# Editing a nanobody against an anti-sigma factor antagonist

The target is the anti-sigma factor antagonist from Ichthyocystis.

Target sequence: MGWTEGIEDGAYVVHLSDRLDGASASDFERVVTLVADGNHTKVILDMSDLMYISSAGLRVILLLGKKVRSMKGVLVLAALSNMVHEIFDVSGFLSLFPIANNLEEAKKICSDDGE

Starting nanobody, numbered sequentially rather than by an antibody scheme: QVQLVESGGGLVQAGGSLRLSCAASGSIEDALKMGWYRQAPGKQRELVAAIAVFGKIDYADSVKGRFTISRDNAKNTVYLQMNSLKPGDTAVYYCNLLLLRPDGTVDYWGQGTQVTVSS

The two are predicted to dock like this:
Amino acid sequence: MGWTEGIEDGAYVVHLSDRLDGASASDFERVVTLVADGNHTKVILDMSDLMYISSAGLRVILLLGKKVRSMKGVLVLAALSNMVHEIFDVSGFLSLFPIANNLEEAKKICSDDGE
Amino acid sequence: QVQLVESGGGLVQAGGSLRLSCAASGSIEDALKMGWYRQAPGKQRELVAAIAVFGKIDYADSVKGRFTISRDNAKNTVYLQMNSLKPGDTAVYYCNLLLLRPDGTVDYWGQGTQVTVSS
């Protein structure tokens, strides 16, 4: 299991760990369903424990972002490691979502967008 | 193992145009970035243009406005349209693919195609 989820300060927070690749990326697609079914419009991916992400992982996060945007919500990516940040940079992914340095900053972004 | 094959090089007069193609032996959907580098005799290999998997494009300053990179995922091919060519564009042009693997990233390179721009 490469992720956990819950409500924190009004935001749906998903905590990623270890690797988001192959099989774990397929399992992560369940988050898209959970977000849709729960009508979560303020979504944070906490990447503080994420060590690696594959192209399959990038694609599933893009899918999640498109779903959240279709619900007029916001998806914030938080606490990227240097490795994950580099993958996002070279792939052209950084400009697609708000990036926060840590979970608390991400929560503030979600609160401001809700104004 | 991915094989990259460049084509479309040749001799052209200054001011002319060429279109380079790079065909990959497999799907380029998993490539983080594909691009073109060039190397003139006695010089270091330099980036010409790169296109990232999510659409970000980077060009060397010396080719901005004259060269256009694009890709066709269905054909596993990346293109470089080169307009308003100058003698200084003379070089061997190499296709590059940066591929994500489970244990990191790996670069693949083509064999190169010669572009010669006569004055």

All structures here, and all verdicts on how an edit affects binding, are computed rather than measured.

## 1. Ala52Leu, Phe54His and Leu100Pro

Problem: How does the starting nanobody respond to Ala52Leu and Phe54His in CDR2, together with Leu100Pro in CDR3?

Solution: This candidate is predicted to bind more weakly, so the start remains the working design. Neither molecule can be placed reliably on the target, which leaves no contacts to explain the result or single out an edit.

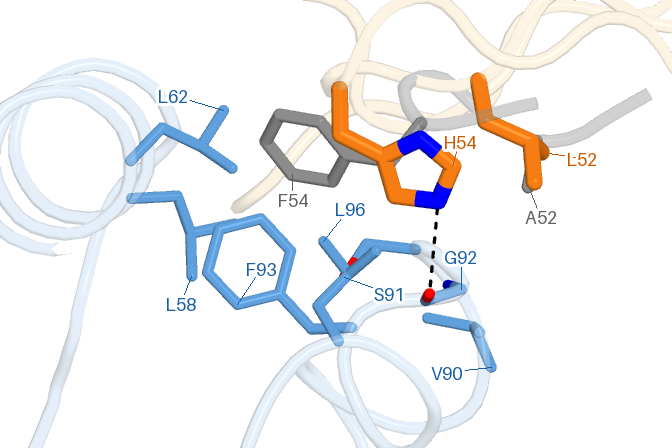
Phe54His and Ala52Leu, with old side chains in gray, new ones in orange, and target residues including Leu58, Ser91 and Phe93 in blue. Throughout, dashed lines are the polar contacts of just the one model drawn; the text follows the consensus of the predictions, so the two can differ.

## 2. Thr105Val

Problem: What does Thr105Val, which trades a hydroxyl for a methyl group in CDR3, do to binding?

Solution: Predicted binding is weaker, and threonine stays. The side chain keeps its shape but loses its ability to hydrogen bond. With no dependable pose before or after, the cause remains open.

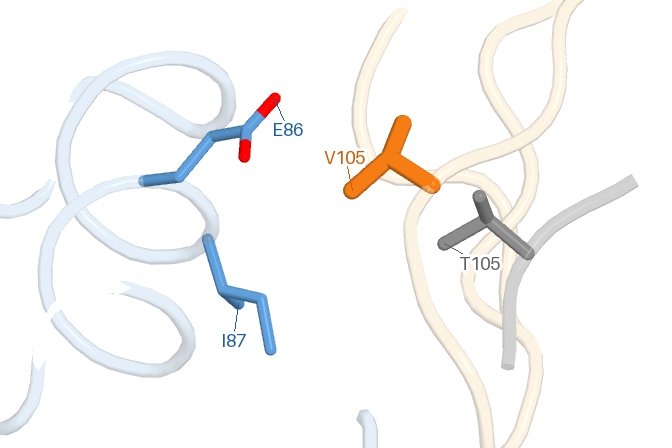
Thr105Val, shown with target residues Glu86 and Ile87.

## 3. Glu29Ile

Problem: What happens when Glu29Ile replaces an acidic CDR1 side chain with a hydrophobic one?

Solution: The candidate is predicted to bind more tightly and becomes the working design. The nanobody now takes up a well-defined position, in which its Ile29 only grazes the target's helical residues Ser55 and Arg59. So light a contact does not explain the gain. Isoleucine may instead favor a loop shape that suits the target.

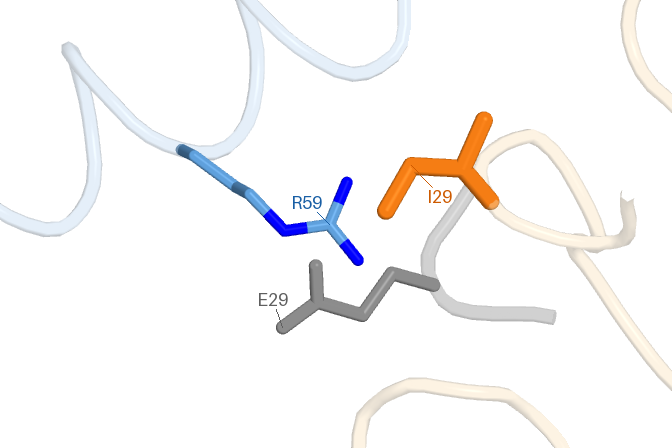
Glu29Ile, shown with the target's Arg59.

## 4. Val53Thr

Problem: What is the effect of Val53Thr in CDR2?

Solution: Binding is predicted to be much weaker, and the edit is dropped. The binder's Val53 rests against the target's Ser91, whereas the threonine version has no reliable pose. Because the two side chains are nearly the same shape, the likely cost is placing a hydroxyl where a nonpolar group fits better.

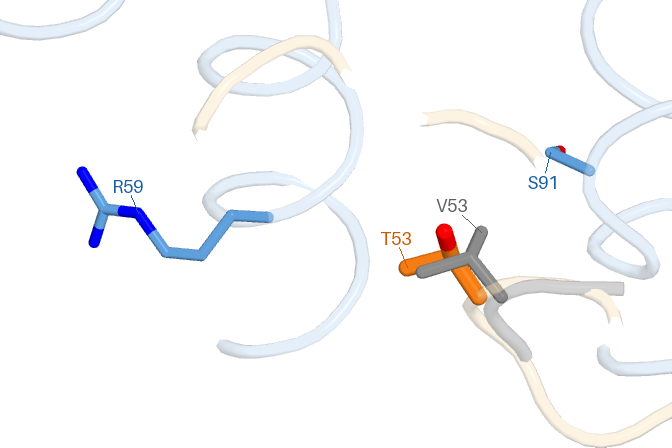
Val53Thr, with target residues Arg59 and Ser91.

## 5. Arg101Lys

Problem: Does Arg101Lys, an exchange of positive side chains in CDR3, make a difference?

Solution: Predicted binding is essentially unchanged, and the working design keeps arginine. The binder's Arg101 hydrogen bonds through its backbone to the target's Tyr52, while lysine only brushes that residue. The result suggests that neither this bond nor arginine's particular shape is decisive.

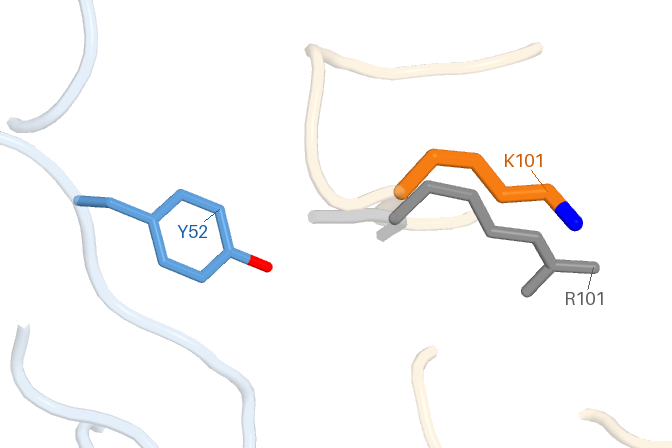
Arg101Lys, with the target's Tyr52.

## 6. Asp30Thr

Problem: How does the design fare with Asp30Thr in CDR1?

Solution: It is predicted to bind more weakly, so aspartate is retained. The binder's Asp30 forms a hydrogen bond with the target's Ser55, and after the edit the nanobody's placement is uncertain. Threonine can also hydrogen bond, but its neutral, branched side chain may lack the reach or charge this spot needs.

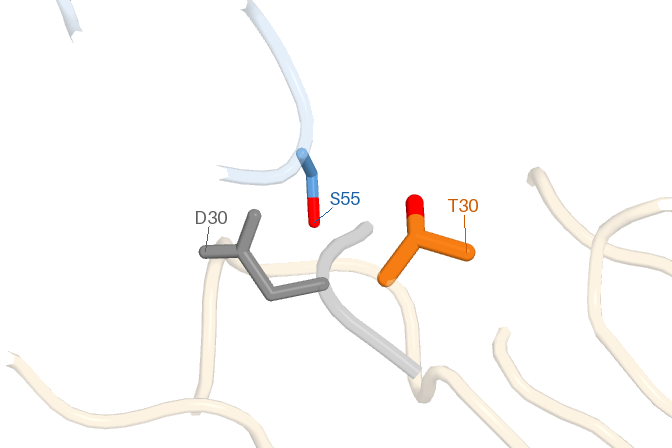
Asp30Thr, with the target's Ser55.

## 7. Leu32Phe, Val53Asp and Leu98Val

Problem: What comes of combining Leu32Phe in CDR1, Val53Asp in CDR2 and Leu98Val in CDR3?

Solution: The combination is predicted to bind far more weakly and is set aside. In the working design, these three residues gather around the target's Val90 and Ser91: Leu32 touches both, Val53 the serine and Leu98 the valine. The candidate has no convincing pose. Burying a charge at position 53 is a plausible cause, though the two size changes could also contribute.

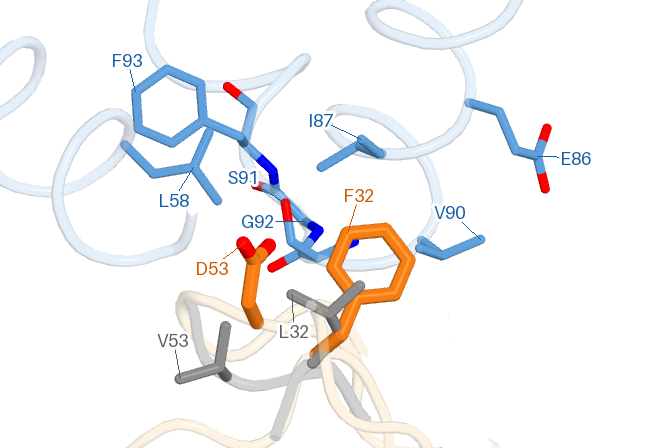
Leu32Phe and Val53Asp overlaid on the earlier design's pose, with target residues including Ile87, Val90 and Ser91.

## 8. Phe54Val

Problem: What follows when Phe54Val swaps a CDR2 aromatic ring for a smaller hydrophobic group?

Solution: Weaker binding is predicted, and phenylalanine stays. The binder's Phe54 lies against the target's Leu58, Leu62, Ser91, Phe93 and Leu96, and its backbone hydrogen bonds to that of Ser91. Valine touches the target's Ser91, Gly92, Phe93 and Leu96, but misses Leu58 and Leu62 and loses the bond.

Elsewhere, the binder's Leu32 and Lys56 lose their respective contacts with the target's Ser91 and Gly92. Valine appears too short to span this mostly hydrophobic patch.

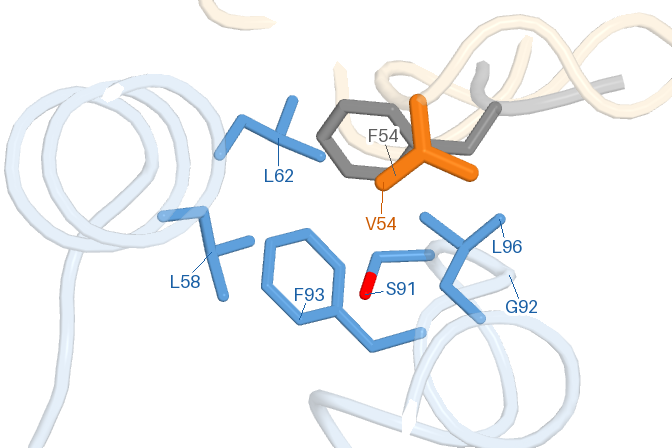
Phe54Val, with target residues including Leu58, Leu62, Phe93 and Leu96.

## 9. Lys33Met

Problem: How does Lys33Met, which removes a CDR1 charge but keeps a long side chain, affect binding?

Solution: The candidate is predicted to bind much more weakly and is not kept. The binder's Lys33 makes only glancing contact with the target's Val90, yet with methionine no clear binding position emerges. That small contact does not account for so large a loss.

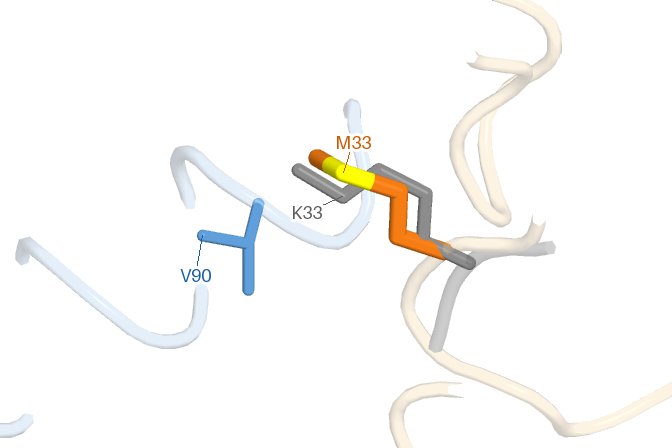
Lys33Met superimposed on the earlier design's pose, with the target's Val90.

## 10. Phe54Trp

Problem: What does the larger ring system of Phe54Trp do in CDR2?

Solution: It makes predicted binding far weaker, so the working design keeps Phe54. Phenylalanine fits among the target's Leu58, Leu62, Phe93 and Leu96, but the tryptophan candidate cannot be positioned with confidence. Taken with the valine result, this suggests a site that rewards filling but has limited room.

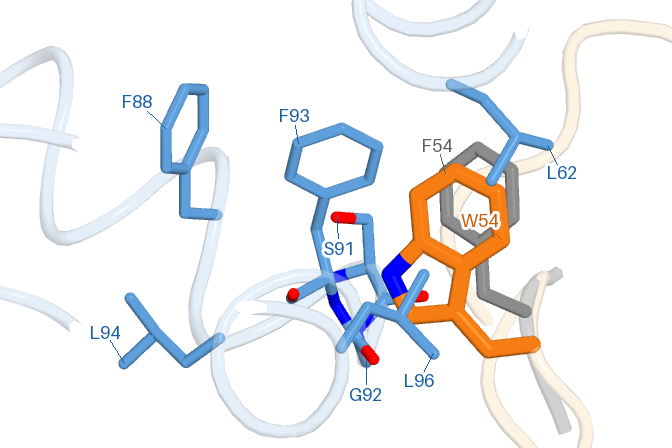
Phe54Trp laid onto the earlier design's pose, with target residues including Leu62, Phe88, Phe93 and Leu96.

## 11. Ala52Val, Leu98Phe and Pro102Glu

Problem: What is the result of Ala52Val in CDR2 alongside Leu98Phe and Pro102Glu in CDR3?

Solution: Much weaker binding is predicted, and none of the edits goes forward. Beforehand, the binder's Ala52 sits against the target's Ser91, its Leu98 meets the target's Val90, and its Pro102 skims the target's Tyr52. Afterward the pose is unresolved. Extra bulk at 52 or 98 may crowd the interface, but the three effects cannot be separated.

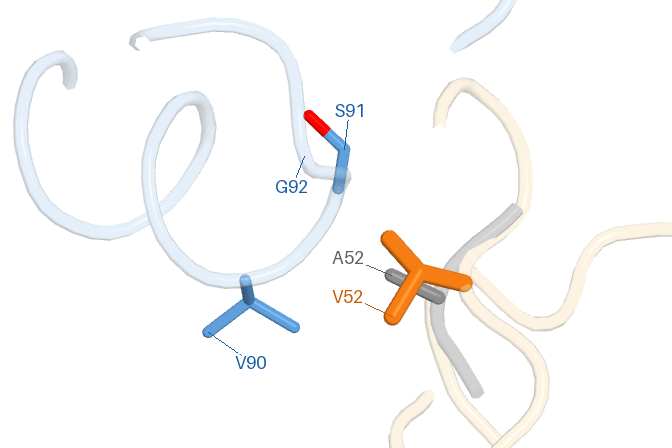
Ala52Val, with target residues Val90, Ser91 and Gly92.

## 12. Ala52Tyr

Problem: How does the single CDR2 edit Ala52Tyr turn out?

Solution: This candidate is predicted to bind more weakly, and alanine remains. Alanine's lone methyl group already reaches the target's Ser91, and the tyrosine version finds no dependable placement. There is probably too little space for a ring.

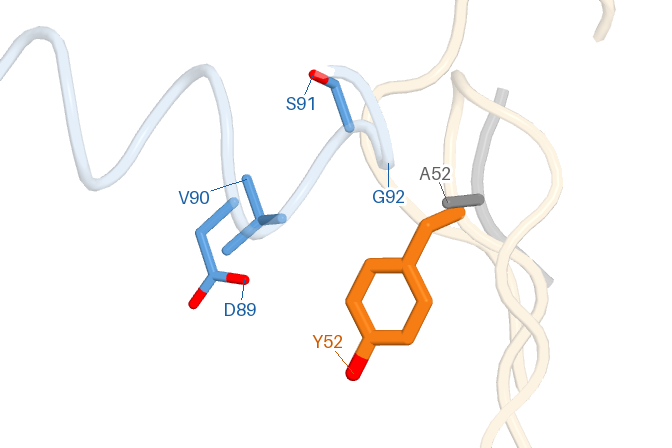
Ala52Tyr overlaid on the earlier design's pose, with target residues Asp89 through Gly92.

## 13. Leu32Asp

Problem: What happens when Leu32Asp adds a negative charge to CDR1?

Solution: The nanobody is predicted to bind far more weakly, and the edit is discarded. Its Leu32 nestles against the target's Val90 and Ser91, while aspartate leaves it without a trustworthy pose. A carboxylate here would presumably have to shed water, with no positive partner in those residues to repay the cost.

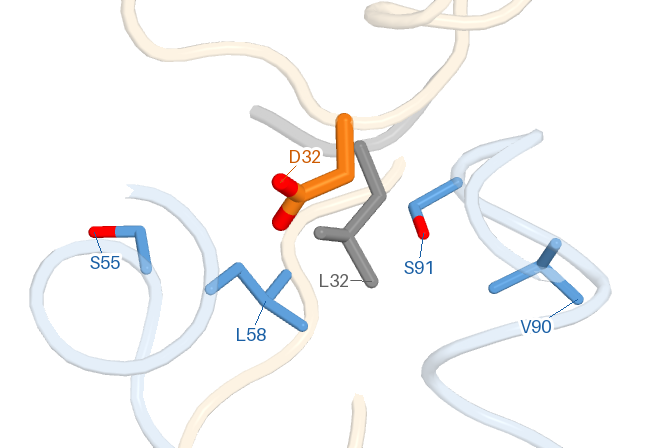
Leu32Asp placed on the earlier design's pose, with target residues Ser55, Leu58, Val90 and Ser91.

## 14. Phe54Tyr, Arg101Thr and Pro102Asp

Problem: What comes of Phe54Tyr in CDR2 together with Arg101Thr and Pro102Asp in CDR3?

Solution: The candidate is predicted to bind much more tightly, and all three edits enter the working design. The binder's Tyr54 preserves phenylalanine's packing and backbone bond, and also reaches the target's Gly92. Its Thr101 keeps the backbone hydrogen bond to the target's Tyr52.

Contacts change most at binder position 102, where proline only skimmed that tyrosine. Aspartate hydrogen bonds to the target's Ser54 and to the backbone of its Gly22, while its own backbone bonds to the target's Arg19. It also presses against the target's Asp21, a potentially unfavorable meeting of like charges.

Elsewhere, the binder's Ile29 settles against the target's Arg59, and its Leu98 eases away from the target's Val90. Its Asp30 now lies against the target's Ser55, bonding through the backbone instead of the side chain. The new polar network may drive the gain, but no candidate isolates any of these edits.

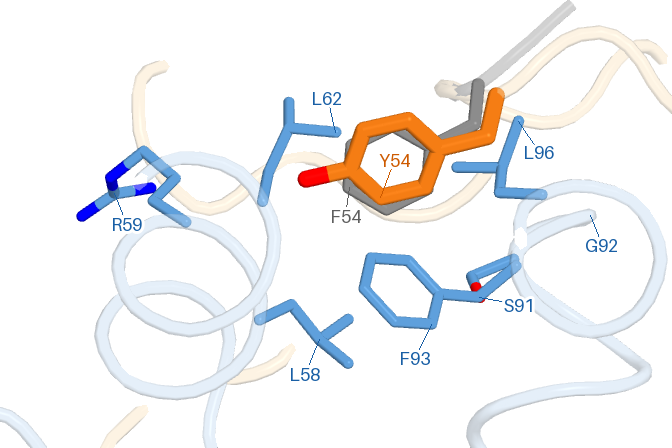
Phe54Tyr, with target residues including Leu58, Leu62, Gly92 and Phe93.

## 15. Gly104Trp

Problem: How does the working design respond to Gly104Trp in CDR3?

Solution: Predicted binding becomes much weaker, so glycine stays. The backbone of the binder's Gly104 hydrogen bonds to the target's Tyr52, and with tryptophan the complex is no longer well defined. The bulky ring may block this close approach, or the loop may need backbone angles that glycine adopts most easily.

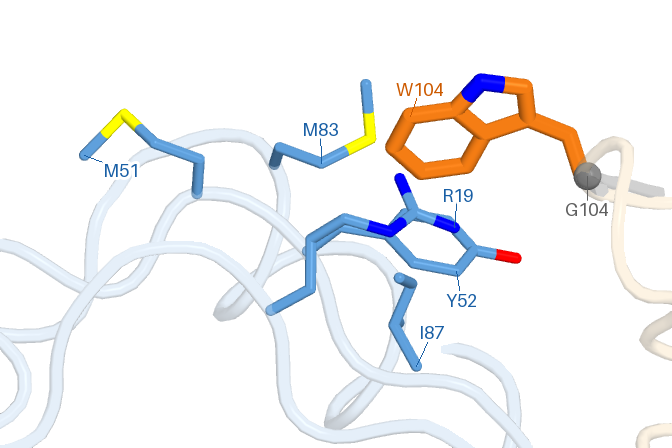
Gly104Trp superimposed on the earlier design's pose, with target residues including Met51, Tyr52 and Met83.

## 16. Gly55Asp, Leu98Phe and Thr101Val

Problem: What is the joint effect of Gly55Asp in CDR2 and of Leu98Phe and Thr101Val in CDR3?

Solution: This candidate is predicted to bind far more weakly, leaving the working design unchanged. The binder's Gly55 and Leu98 lightly touch the target's Ser91 and Val90, respectively, and its Thr101 backbone bonds to the target's Tyr52. No reliable pose survives the edits. Leu98Phe also appears in candidate 11, but never alone, and replacing a flexible glycine with a charged residue could equally be responsible.

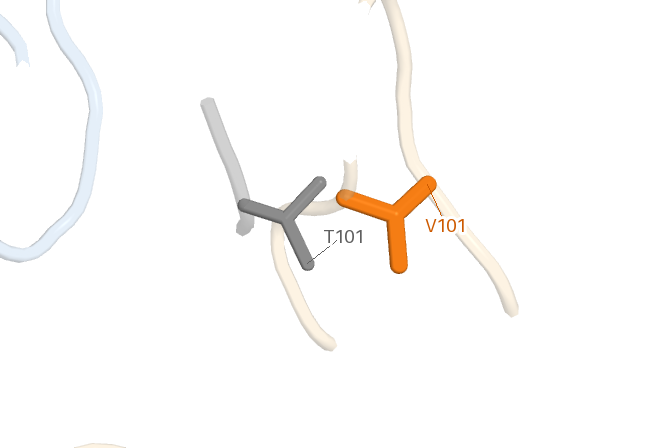
Thr101Val laid onto the earlier design's pose, with no target residue near enough to be drawn.

## 17. Leu32Ile

Problem: What does Leu32Ile, which moves the branch point of a CDR1 side chain, do to binding?

Solution: Tighter binding is predicted, and this becomes the working design. Leucine contacts the target's Val90 and Ser91, whereas isoleucine rests only on Ser91. The binder's Asp30 also returns to using its side chain, rather than its backbone, to bond with the target's Ser55. Since position 32 gains no contacts, the benefit may come from a subtle reseating of CDR1.

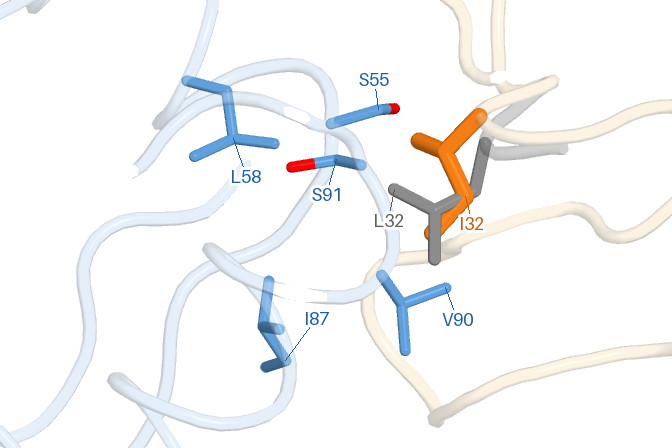
Leu32Ile, with target residues including Ser55, Val90 and Ser91.

## 18. Tyr54Asp

Problem: How does the design fare with Tyr54Asp in CDR2?

Solution: It is predicted to bind much more weakly, and tyrosine is retained. In the working design, Tyr54 covers the target's Leu58, Ser91, Gly92, Phe93 and Leu96 and shares a backbone hydrogen bond with Ser91. The aspartate candidate has no settled pose, probably because a short, charged group cannot replace a ring on this largely nonpolar surface.

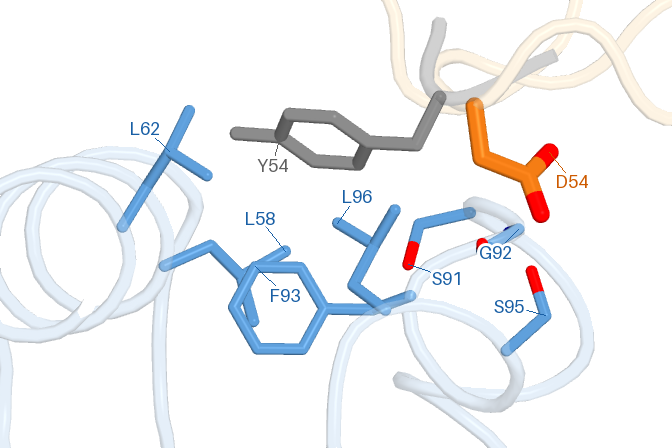
Tyr54Asp overlaid on the earlier design's pose, with target residues including Leu58, Leu62, Phe93 and Leu96.

## What does this target want from a binder?

The best design is candidate 17, which carries Glu29Ile, Leu32Ile, Phe54Tyr, Arg101Thr and Pro102Asp. It is predicted to bind far more tightly than the start, and its interface is modelled with confidence.

Final sequence: QVQLVESGGGLVQAGGSLRLSCAASGSIIDAIKMGWYRQAPGKQRELVAAIAVYGKIDYADSVKGRFTISRDNAKNTVYLQMNSLKPGDTAVYYCNLLLLTDDGTVDYWGQGTQVTVSS

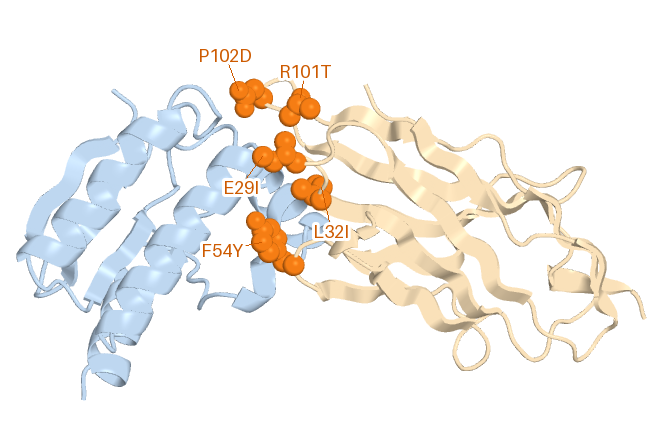
The whole final complex, with the target in pale blue, the binder in pale orange and side chains that differ from the start as orange spheres.

The predictions favor tyrosine or phenylalanine at binder position 54, lying on the helical patch formed by the target's Leu58, Phe93 and Leu96. Around the target's Ser91, they favor nonpolar binder residues of modest size: Ile32, Ala52 and Val53.

Polar contacts complete the modelled interface. The binder's Asp30 hydrogen bonds to the target's Ser55 and forms a salt bridge with its Arg59, against which the binder's Ile29 also rests. The binder's Lys56 pairs with the target's Asp89, and its Lys33 lies on the target's Val90. In CDR3, Leu100 contacts the target's Ser54, Ser55 and Ile87, while Thr101 and Gly104 offer backbone bonds to the target's Tyr52. The binder's Asp102, favored as part of a triple edit, engages the target's loop residues Arg19, Gly22 and Ser54.

On the binder, the predictions argue against aspartate at 32 or 54, a polar group at 53, valine or tryptophan at 54, and large rings at 52 or 104. They also disfavor the neutral replacements tried for Asp30 and Lys33.